# Sequence edits to a minibinder against a bacterial HPt domain-containing protein

The target was a bacterial HPt domain-containing protein.

Target sequence: MLNWDYLNEISGGDSEFIAELLNDFLNSAPALLAQIEQAIARDDAAALTRAAHTLKGSARSIGAESLAEYALALEQLGKSGQLANAPEAWQSLSEQWTQLQRYLDAHLQRNAA

Starting binder sequence: SMEDKIKAFIREKIDETPPGSKDDPDIKAKDADFKKALVNVKAQELYDELGVDAEEYDLDELDEKIADLVAEVVDEVYSQ

Folding the sequences together gives this model.
Amino acid sequence: MLNWDYLNEISGGDSEFIAELLNDFLNSAPALLAQIEQAIARDDAAALTRAAHTLKGSARSIGAESLAEYALALEQLGKSGQLANAPEAWQSLSEQWTQLQRYLDAHLQRNAA
Amino acid sequence: SMEDKIKAFIREKIDETPPGSKDDPDIKAKDADFKKALVNVKAQELYDELGVDAEEYDLDELDEKIADLVAEVVDEVYSQ
């Protein structure tokens, strides 16, 4: 789910600008998710913090506020060094990402037509 | 400097993105906000290119610095 009031405000209602922003997010987010997963697997708190922070900011920039909340949770676990809790938080983030990705793919294919 | 590197990255990403209308002040301001959102989406490339280490930097402060620099560069581009 996206905050459409936010997206329309920053774009002036220009659907082409919105589509460009959403496509750029779709292109960059998978690498950030992979970095989060790898950081958890390697017990690397600094890498987890950095990748989760970037995902949080990118999600907020497109109005994906729910995804940003899940990314914030992982960022906070990285900052506190509580990586034992990170696999469950990662599962929740990954599920939210899957739902958002499906939503965006459907929306952008319809808008691109 | 880090600021110079950040400005160069921001200018590169602005140049890669089609501009909005430059004649309407409201559209210029919204295009500036769009450019800021776009740079944040591409922030993975920025942090990798700059070699940012989360142990050395407060990431929230760095985000605010980047946002300030984005606004500065966008204002420079759109005032020309």
């Amino acid at each position: 789910m996206l905050n459409w009031d936010y997206l329309n405000e920053i774009s002036g209602g220009d659907s082409e600008f919105i589509a460009e922003l959403l496509n750029d997010f779709l292109n960059s987010a998978p690498a950030l998710l992979a970095q989060i997963e790898q950081a958890i697997a390697r017990d690397d708190a600094a890498a987890l913090t950095r990748a989760a922070h970037t995902l949080k900011g990118s999600a907020r920039s497109i109005g994906a506020e729910s995804l940003a909340e899940y990314a914030l949770a992982l960022e906070q676990l990285g900052k506190s060094g509580q990586l034992a809790n990170a696999p469950e938080a990662w599962q929740s983030l990954s599920e939210q990402w899957t739902q958002l990705q499906r939503y965006l793919d459907a929306h952008l294919q319809r808008n691109a037509a | 400097s880090m600021e110079d590197k950040i400005k160069a990255f921001i200018r590169e990403k602005i140049d890669e993105t089609p501009p909005g209308s430059k004649d309407d002040p409201d559209i210029k301001a919204k295009d500036a906000d769009f450019k800021k959102a776009l740079v944040n989406v591409k922030a993975q490339e920025l942090y990798d290119e700059l070699g940012v280490d989360a142990e050395e930097y407060d990431l929230d402060e760095l985000d605010e610095k980047i946002a300030d620099l984005v606004a500065e560069v966008v204002d420079e581009v759109y005032s020309q």

All structures and the effects of all edits were predicted by computation rather than measured.

## 1. Alanine in place of Lys42

The first candidate placed alanine at binder Lys42, a helix 2 residue that lay against target Asp24 and formed a salt bridge with it. Of the two, the better predicted binder was the parent sequence. The candidate could not be placed reliably on the target, possibly because alanine offered neither the charge nor the reach to pair with Asp24.

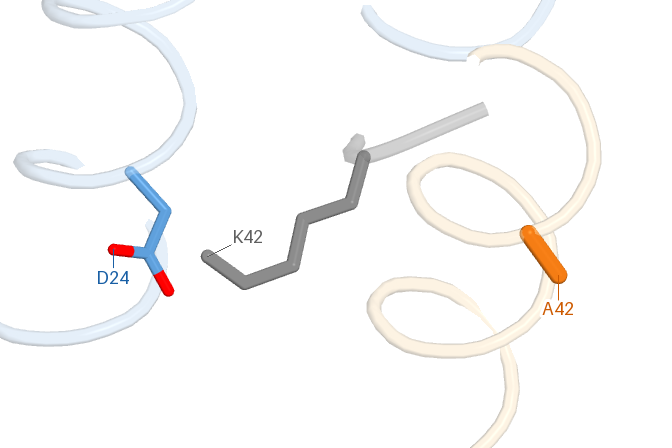
Alanine (orange) in place of Lys42 (gray), overlaid on the parent pose, with target Asp24 in blue. These views use one predicted model apiece and draw its polar contacts as dashes; the text counts only contacts that most of the models share.

## 2. Threonine in place of Ala37

Threonine replaced binder Ala37, which rested against target Leu21 from helix 2. The edit appeared unfavorable to predicted binding and was dropped. No dependable binding geometry emerged, so the larger, branched and more polar side chain may have fitted poorly beside the leucine.

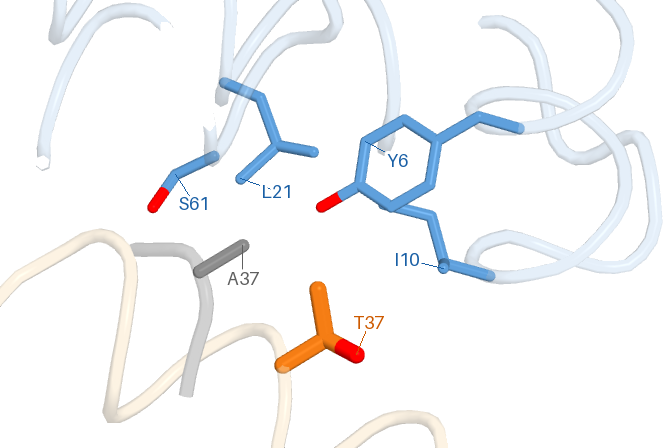
Threonine in place of Ala37, with target Tyr6, Ile10, Leu21 and Ser61.

## 3. Tyrosine in place of Glu55

Tyrosine replaced Glu55, a binder loop residue with no consistent target contact. With this edit, the complex was predicted to be more stable, and the candidate became the parent sequence. Tyr55 lay against target Arg50. Aromatic rings pack well against arginine, and this added contact plausibly explained the gain.

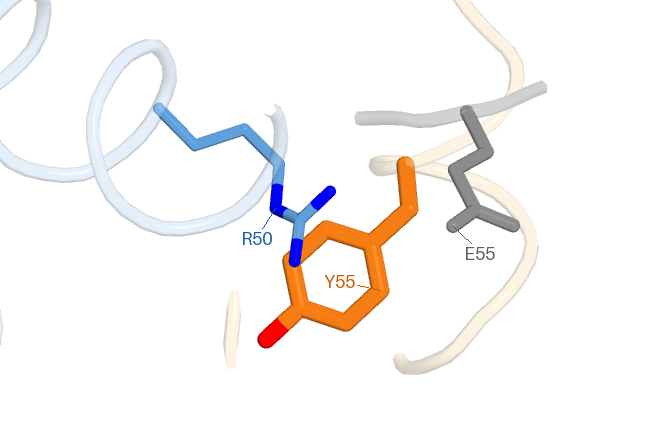
Tyrosine in place of Glu55, with target Arg50 and the earlier binder overlaid on the new pose.

## 4. Tyrosine in place of Lys42

This candidate carried tyrosine in place of binder Lys42, the salt-bridge partner of target Asp24. Between the two, the parent sequence was expected to bind better and was kept.

Tyr42 still touched Asp24 and hydrogen-bonded to it. Binder Gln44 gained a hydrogen bond to target Thr54, and binder Asp60 a salt bridge to target Lys79, but hydrogen bonds to target Ser61 and Ser28 disappeared. Together with the alanine result, this suggested that the positive charge at position 42 mattered.

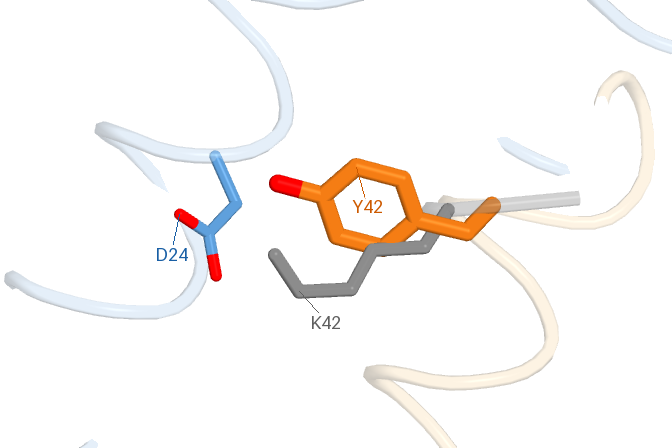
Tyrosine in place of Lys42, with target Asp24.

## 5. Proline in place of Ala43

Proline replaced binder Ala43, a helix 2 residue that only grazed target Thr54. The edit seemed strongly unfavorable to modelled binding and was discarded. The prediction settled on no clear arrangement of the complex. Proline lacks the backbone hydrogen-bond donor that a helix relies on, so it probably distorted the main binding helix.

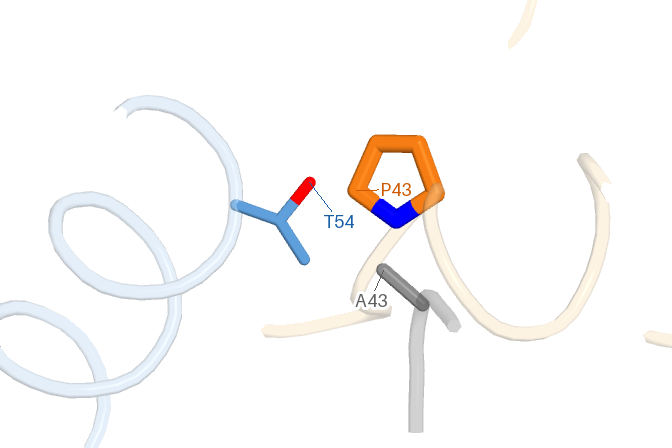
Proline in place of Ala43, overlaid on the parent pose, with target Thr54.

## 6. Arginine in place of Phe34

Arginine replaced binder Phe34, which projected from helix 2 onto the hydrophobic target residues Ile10, Phe17 and Leu21. Once the binder acquired this edit, the complex was predicted to be far more stable, and the edit was carried forward.

Arg34 kept contact with target Phe17 and also reached Asp14 and Ser11, forming a salt bridge with the former and a hydrogen bond to the backbone of the latter. Binder Leu38 gained contact with Phe17, although binder Gln44 loosened from target Leu32 and binder Glu16 approached the like-charged target Glu20. Arginine likely suited the edge of this hydrophobic patch, where its long stem could pack while its charged tip met polar partners.

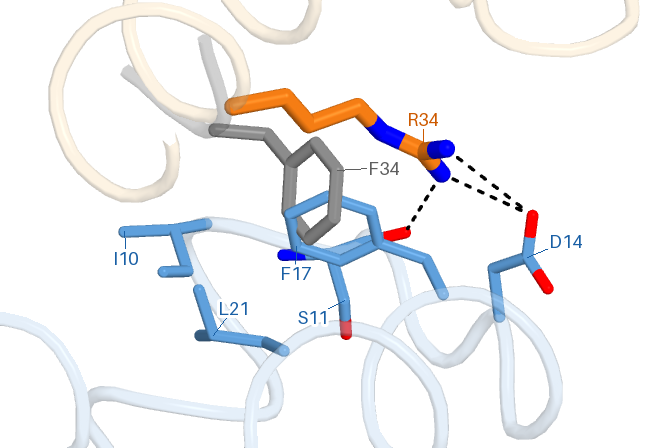
Arginine in place of Phe34, with target Ile10, Ser11, Asp14, Phe17 and Leu21.

## 7. Aspartate in place of Gln44

Aspartate replaced binder Gln44 in helix 2, by then in only marginal contact with target Leu32, Gln35 and Thr54. Of the two sequences, the candidate was the better predicted binder, and it became the parent sequence.

Asp44 packed against target Leu32, hydrogen-bonded to Gln35, and engaged Arg50 through a salt bridge and a backbone hydrogen bond. Binder Asp48 also paired with Arg50, while binder Tyr47 settled against target Arg50 and His53. The new negative charge appeared to organize these contacts around the arginine.

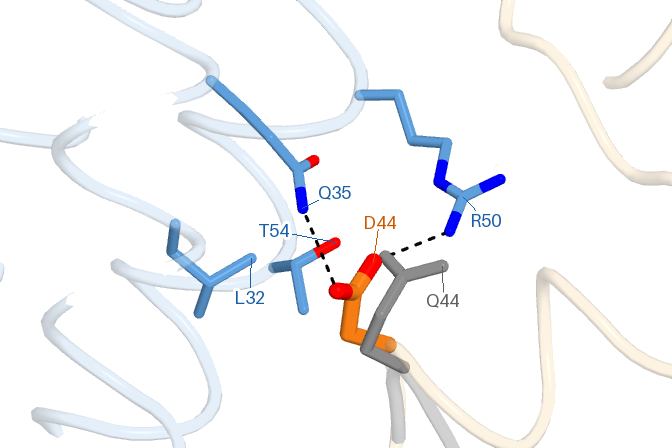
Aspartate in place of Gln44, with target Leu32, Gln35, Arg50 and Thr54.

## 8. Glutamate in place of Asp26

Glutamate replaced binder Asp26, a helix 2 residue without lasting target contact. The edit seemed inconsequential for predicted binding and was not retained. Glu26 did not engage the target either, although binder Val41 gained contact with target Ser58 and binder Glu16 moved away from target Glu20. A charge-preserving change outside the interface presumably had little to disturb.

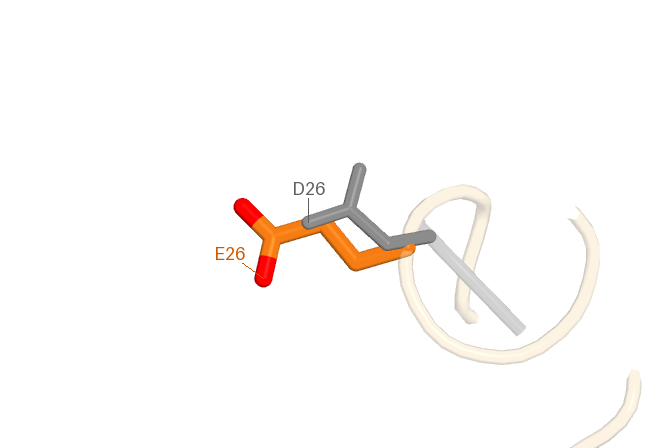
Glutamate in place of Asp26, with no target residue near enough to show.

## 9. Threonine in place of Tyr47

Threonine replaced binder Tyr47 in helix 2, which lay against target Arg50, His53 and Thr54. With threonine there, the complex was expected to be much less stable, so the parent sequence stayed. No trustworthy model of the complex resulted. The short side chain probably could not cover the surface that the aromatic ring had spanned.

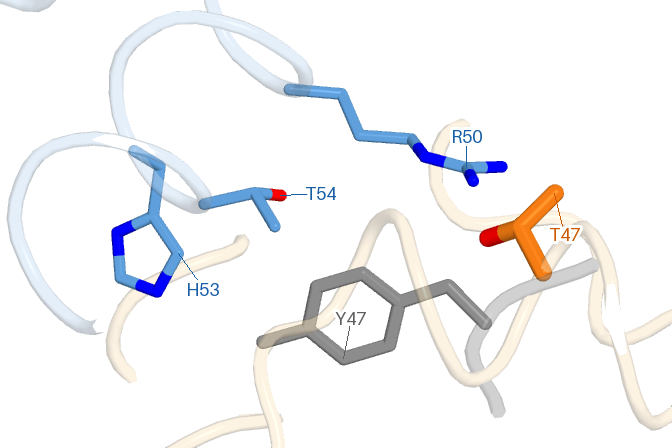
Threonine in place of Tyr47, overlaid on the parent pose, with target Arg50, His53 and Thr54.

## 10. Glutamine in place of Leu38

Glutamine replaced binder Leu38, a helix 2 residue that touched target Phe17, Glu20 and Leu21. The better predicted binder of the pair was, by a wide margin, the parent sequence.

Gln38 retained only the Phe17 contact. Farther away, binder Tyr47 separated from target Arg50 and His53, and binder Val52 lost its backbone hydrogen bond to Arg50. A polar amide was likely a poor match for the hydrophobic patch.

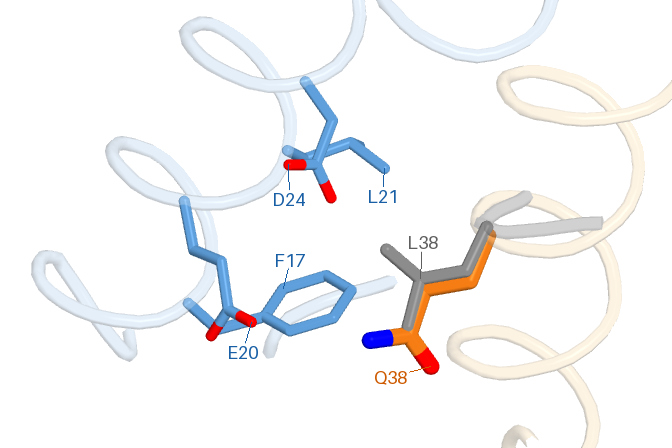
Glutamine in place of Leu38, with target Phe17, Glu20, Leu21 and Asp24.

## 11. Serine in place of Val41

Serine replaced binder Val41 in helix 2, which sat against target Leu21, Asp24 and Phe25 and made a backbone hydrogen bond to Ser28. The edit appeared highly unfavorable to computed binding and was rejected.

Ser41 merely brushed target Leu21 and Ser61. Binder Ala37 lost contact with Leu21 and binder Asn40 lost its hydrogen bond to Ser61, although binder Tyr55 regained contact with target Arg50. Serine was probably too small and polar to fill the site.

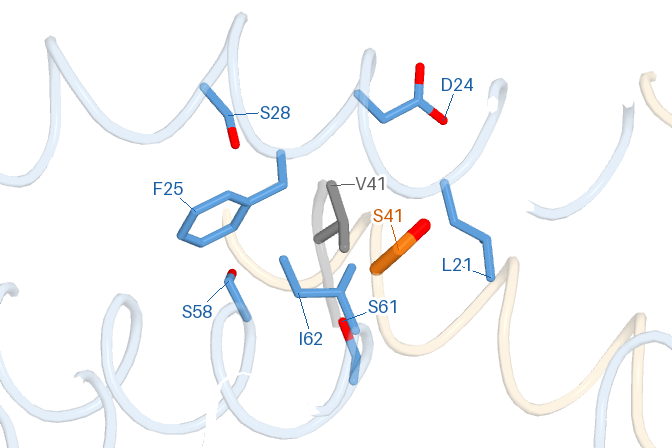
Serine in place of Val41, with target residues including Leu21, Asp24, Phe25, Ser28 and Ser61.

## 12. Aspartate in place of Leu59

Aspartate replaced binder Leu59, which leaned on target Arg50 and His53 from helix 3. Given this edit, the modelled complex was far less stable, and leucine was kept. The binder's placement became uncertain. Despite the nearby arginine, this position seemed to need nonpolar packing, and another acid beside binder Asp60 and Asp63 may also have added repulsion.

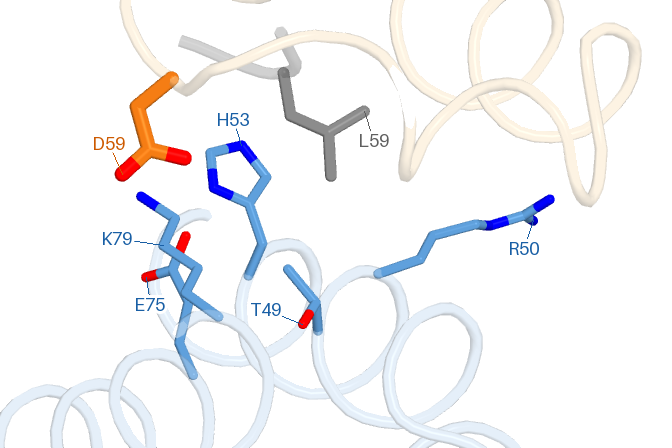
Aspartate in place of Leu59, overlaid on the parent pose, with target Thr49, Arg50, His53, Glu75 and Lys79.

## 13. Arginine in place of Val41

This candidate had arginine in place of binder Val41, which contacted target Leu21, Asp24, Phe25 and Ser28. Of the two, the parent sequence was predicted to bind far better. The candidate yielded no reliable bound structure. Although Asp24 offered an opposite charge, arginine was probably too bulky and polar, which agreed with the serine result in pointing to a compact hydrophobic side chain.

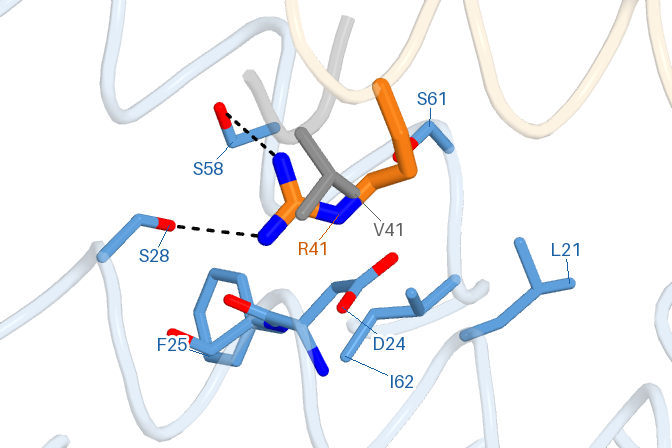
Arginine in place of Val41, with target residues including Leu21, Asp24, Phe25 and Ser28.

## 14. Isoleucine in place of Tyr55

Isoleucine replaced binder Tyr55, the loop residue that in this parent sequence only skimmed target Ala46. The edit seemed very unfavorable to predicted binding and was not adopted.

Ile55 packed against Ala46, and binder Ala54 against target Arg50. However, binder Lys42 lost its salt bridge to target Asp24, and binder Asp44 its hydrogen bond to target Gln35. Local contacts did not explain so large an effect, though the loop may have influenced how helix 2 was seated.

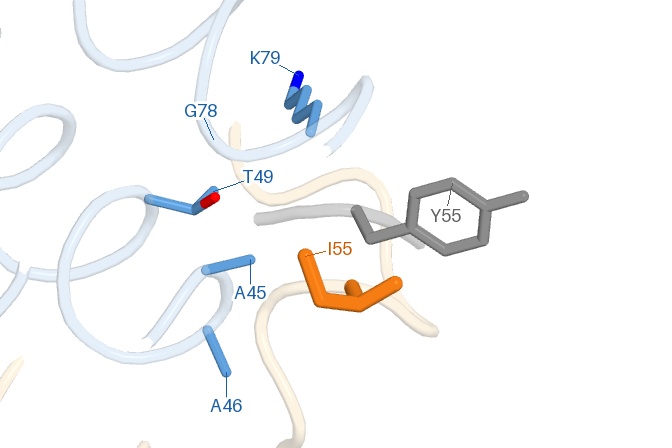
Isoleucine in place of Tyr55, with target residues including Ala46 and Thr49 and the earlier binder overlaid on the new pose.

## 15. Tyrosine in place of Val77

Tyrosine replaced binder Val77, a helix 3 residue with no persistent target contact. With this edit, the complex was predicted to be about as stable as before, and the parent sequence was unchanged. Tyr77 also stayed clear of the target, which likely explained the lack of effect.

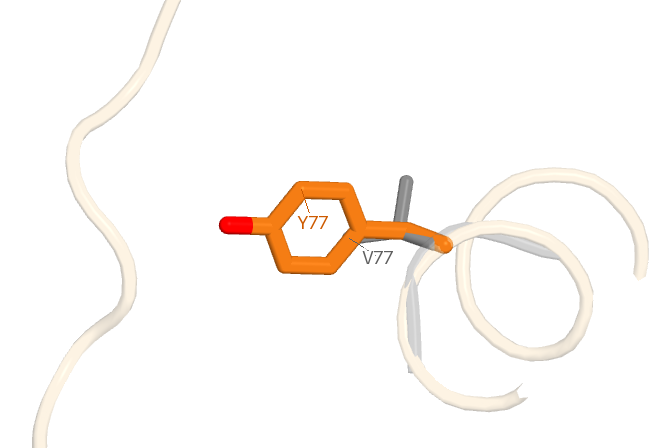
Tyrosine in place of Val77, with no target residue close enough to show.

## 16. Phenylalanine in place of Asp33

Phenylalanine replaced binder Asp33, which touched target Ile10 from helix 2. Between the two, the parent sequence was by far the better computed binder.

Phe33 reached target Ile10, Phe17 and Leu21, but the binder shifted, and its Arg34 lost both the packing against target Ser11 and the salt bridge to Asp14. The extra hydrophobic contact apparently came at the expense of more valuable interactions next door.

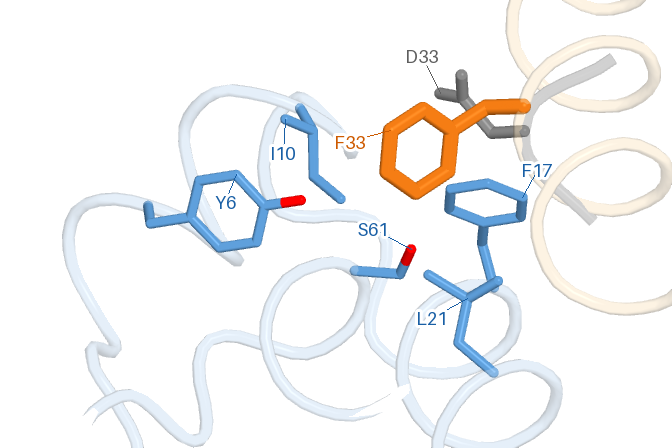
Phenylalanine in place of Asp33, with target residues including Ile10, Phe17 and Leu21 and the earlier binder overlaid on the new pose.

## 17. Asparagine in place of Asp63

Asparagine replaced binder Asp63, a helix 3 residue hydrogen-bonded to target His53. The edit appeared strongly unfavorable to predicted binding and was left out. No well-defined complex was obtained. Because the two side chains are nearly the same size, the result suggested that the interaction with His53 depended on the charged carboxylate.

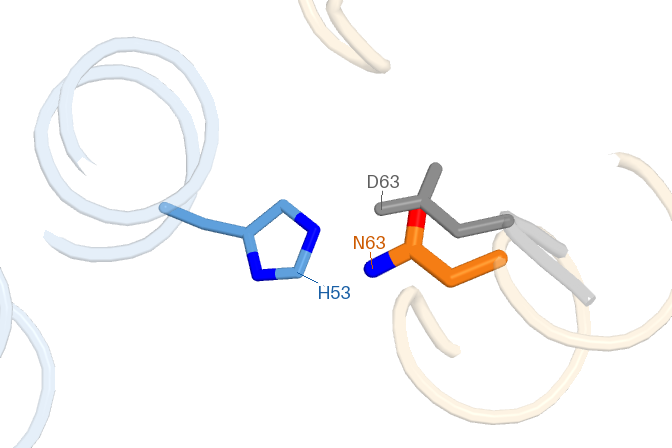
Asparagine in place of Asp63, overlaid on the parent pose, with target His53.

## Final design and target preferences

The best design was candidate 7, which combined tyrosine in place of Glu55, arginine in place of Phe34 and aspartate in place of Gln44. It was predicted to bind far better than the starting binder, and its interface was modelled with confidence.

Final binder sequence: SMEDKIKAFIREKIDETPPGSKDDPDIKAKDADRKKALVNVKADELYDELGVDAYEYDLDELDEKIADLVAEVVDEVYSQ

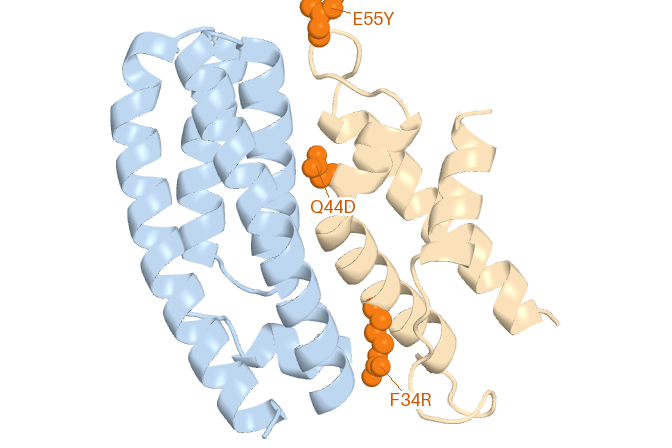
The final complex, with the target in pale blue, the binder in pale orange and side chains that differ from the start as orange spheres.

The predictions favored a binder whose helix 2 met the target's Phe17, Leu21 and Phe25 patch with closely fitting nonpolar side chains: a small alanine at 37, leucine at 38 and a compact valine at 41. Around that patch they favored complementary charges, with binder Arg34 facing target Asp14, binder Lys42 facing target Asp24, and binder Asp44 facing target Arg50. The surface around target Arg50 and His53 was best served by the binder's aromatic Tyr47, hydrophobic Leu59 and acidic Asp63. Tyrosine was preferred at binder position 55, although its final contacts did not show why.

The predictions disfavored polar or charged replacements at binder positions 37, 38, 41 and 59, a short side chain at 47, loss of charge at 42 or 63, and proline within helix 2. They also disfavored a bulky aromatic at 33, where added packing coincided with disruption of the Arg34 contacts. Edits outside the interface, at binder positions 26 and 77, made little predicted difference.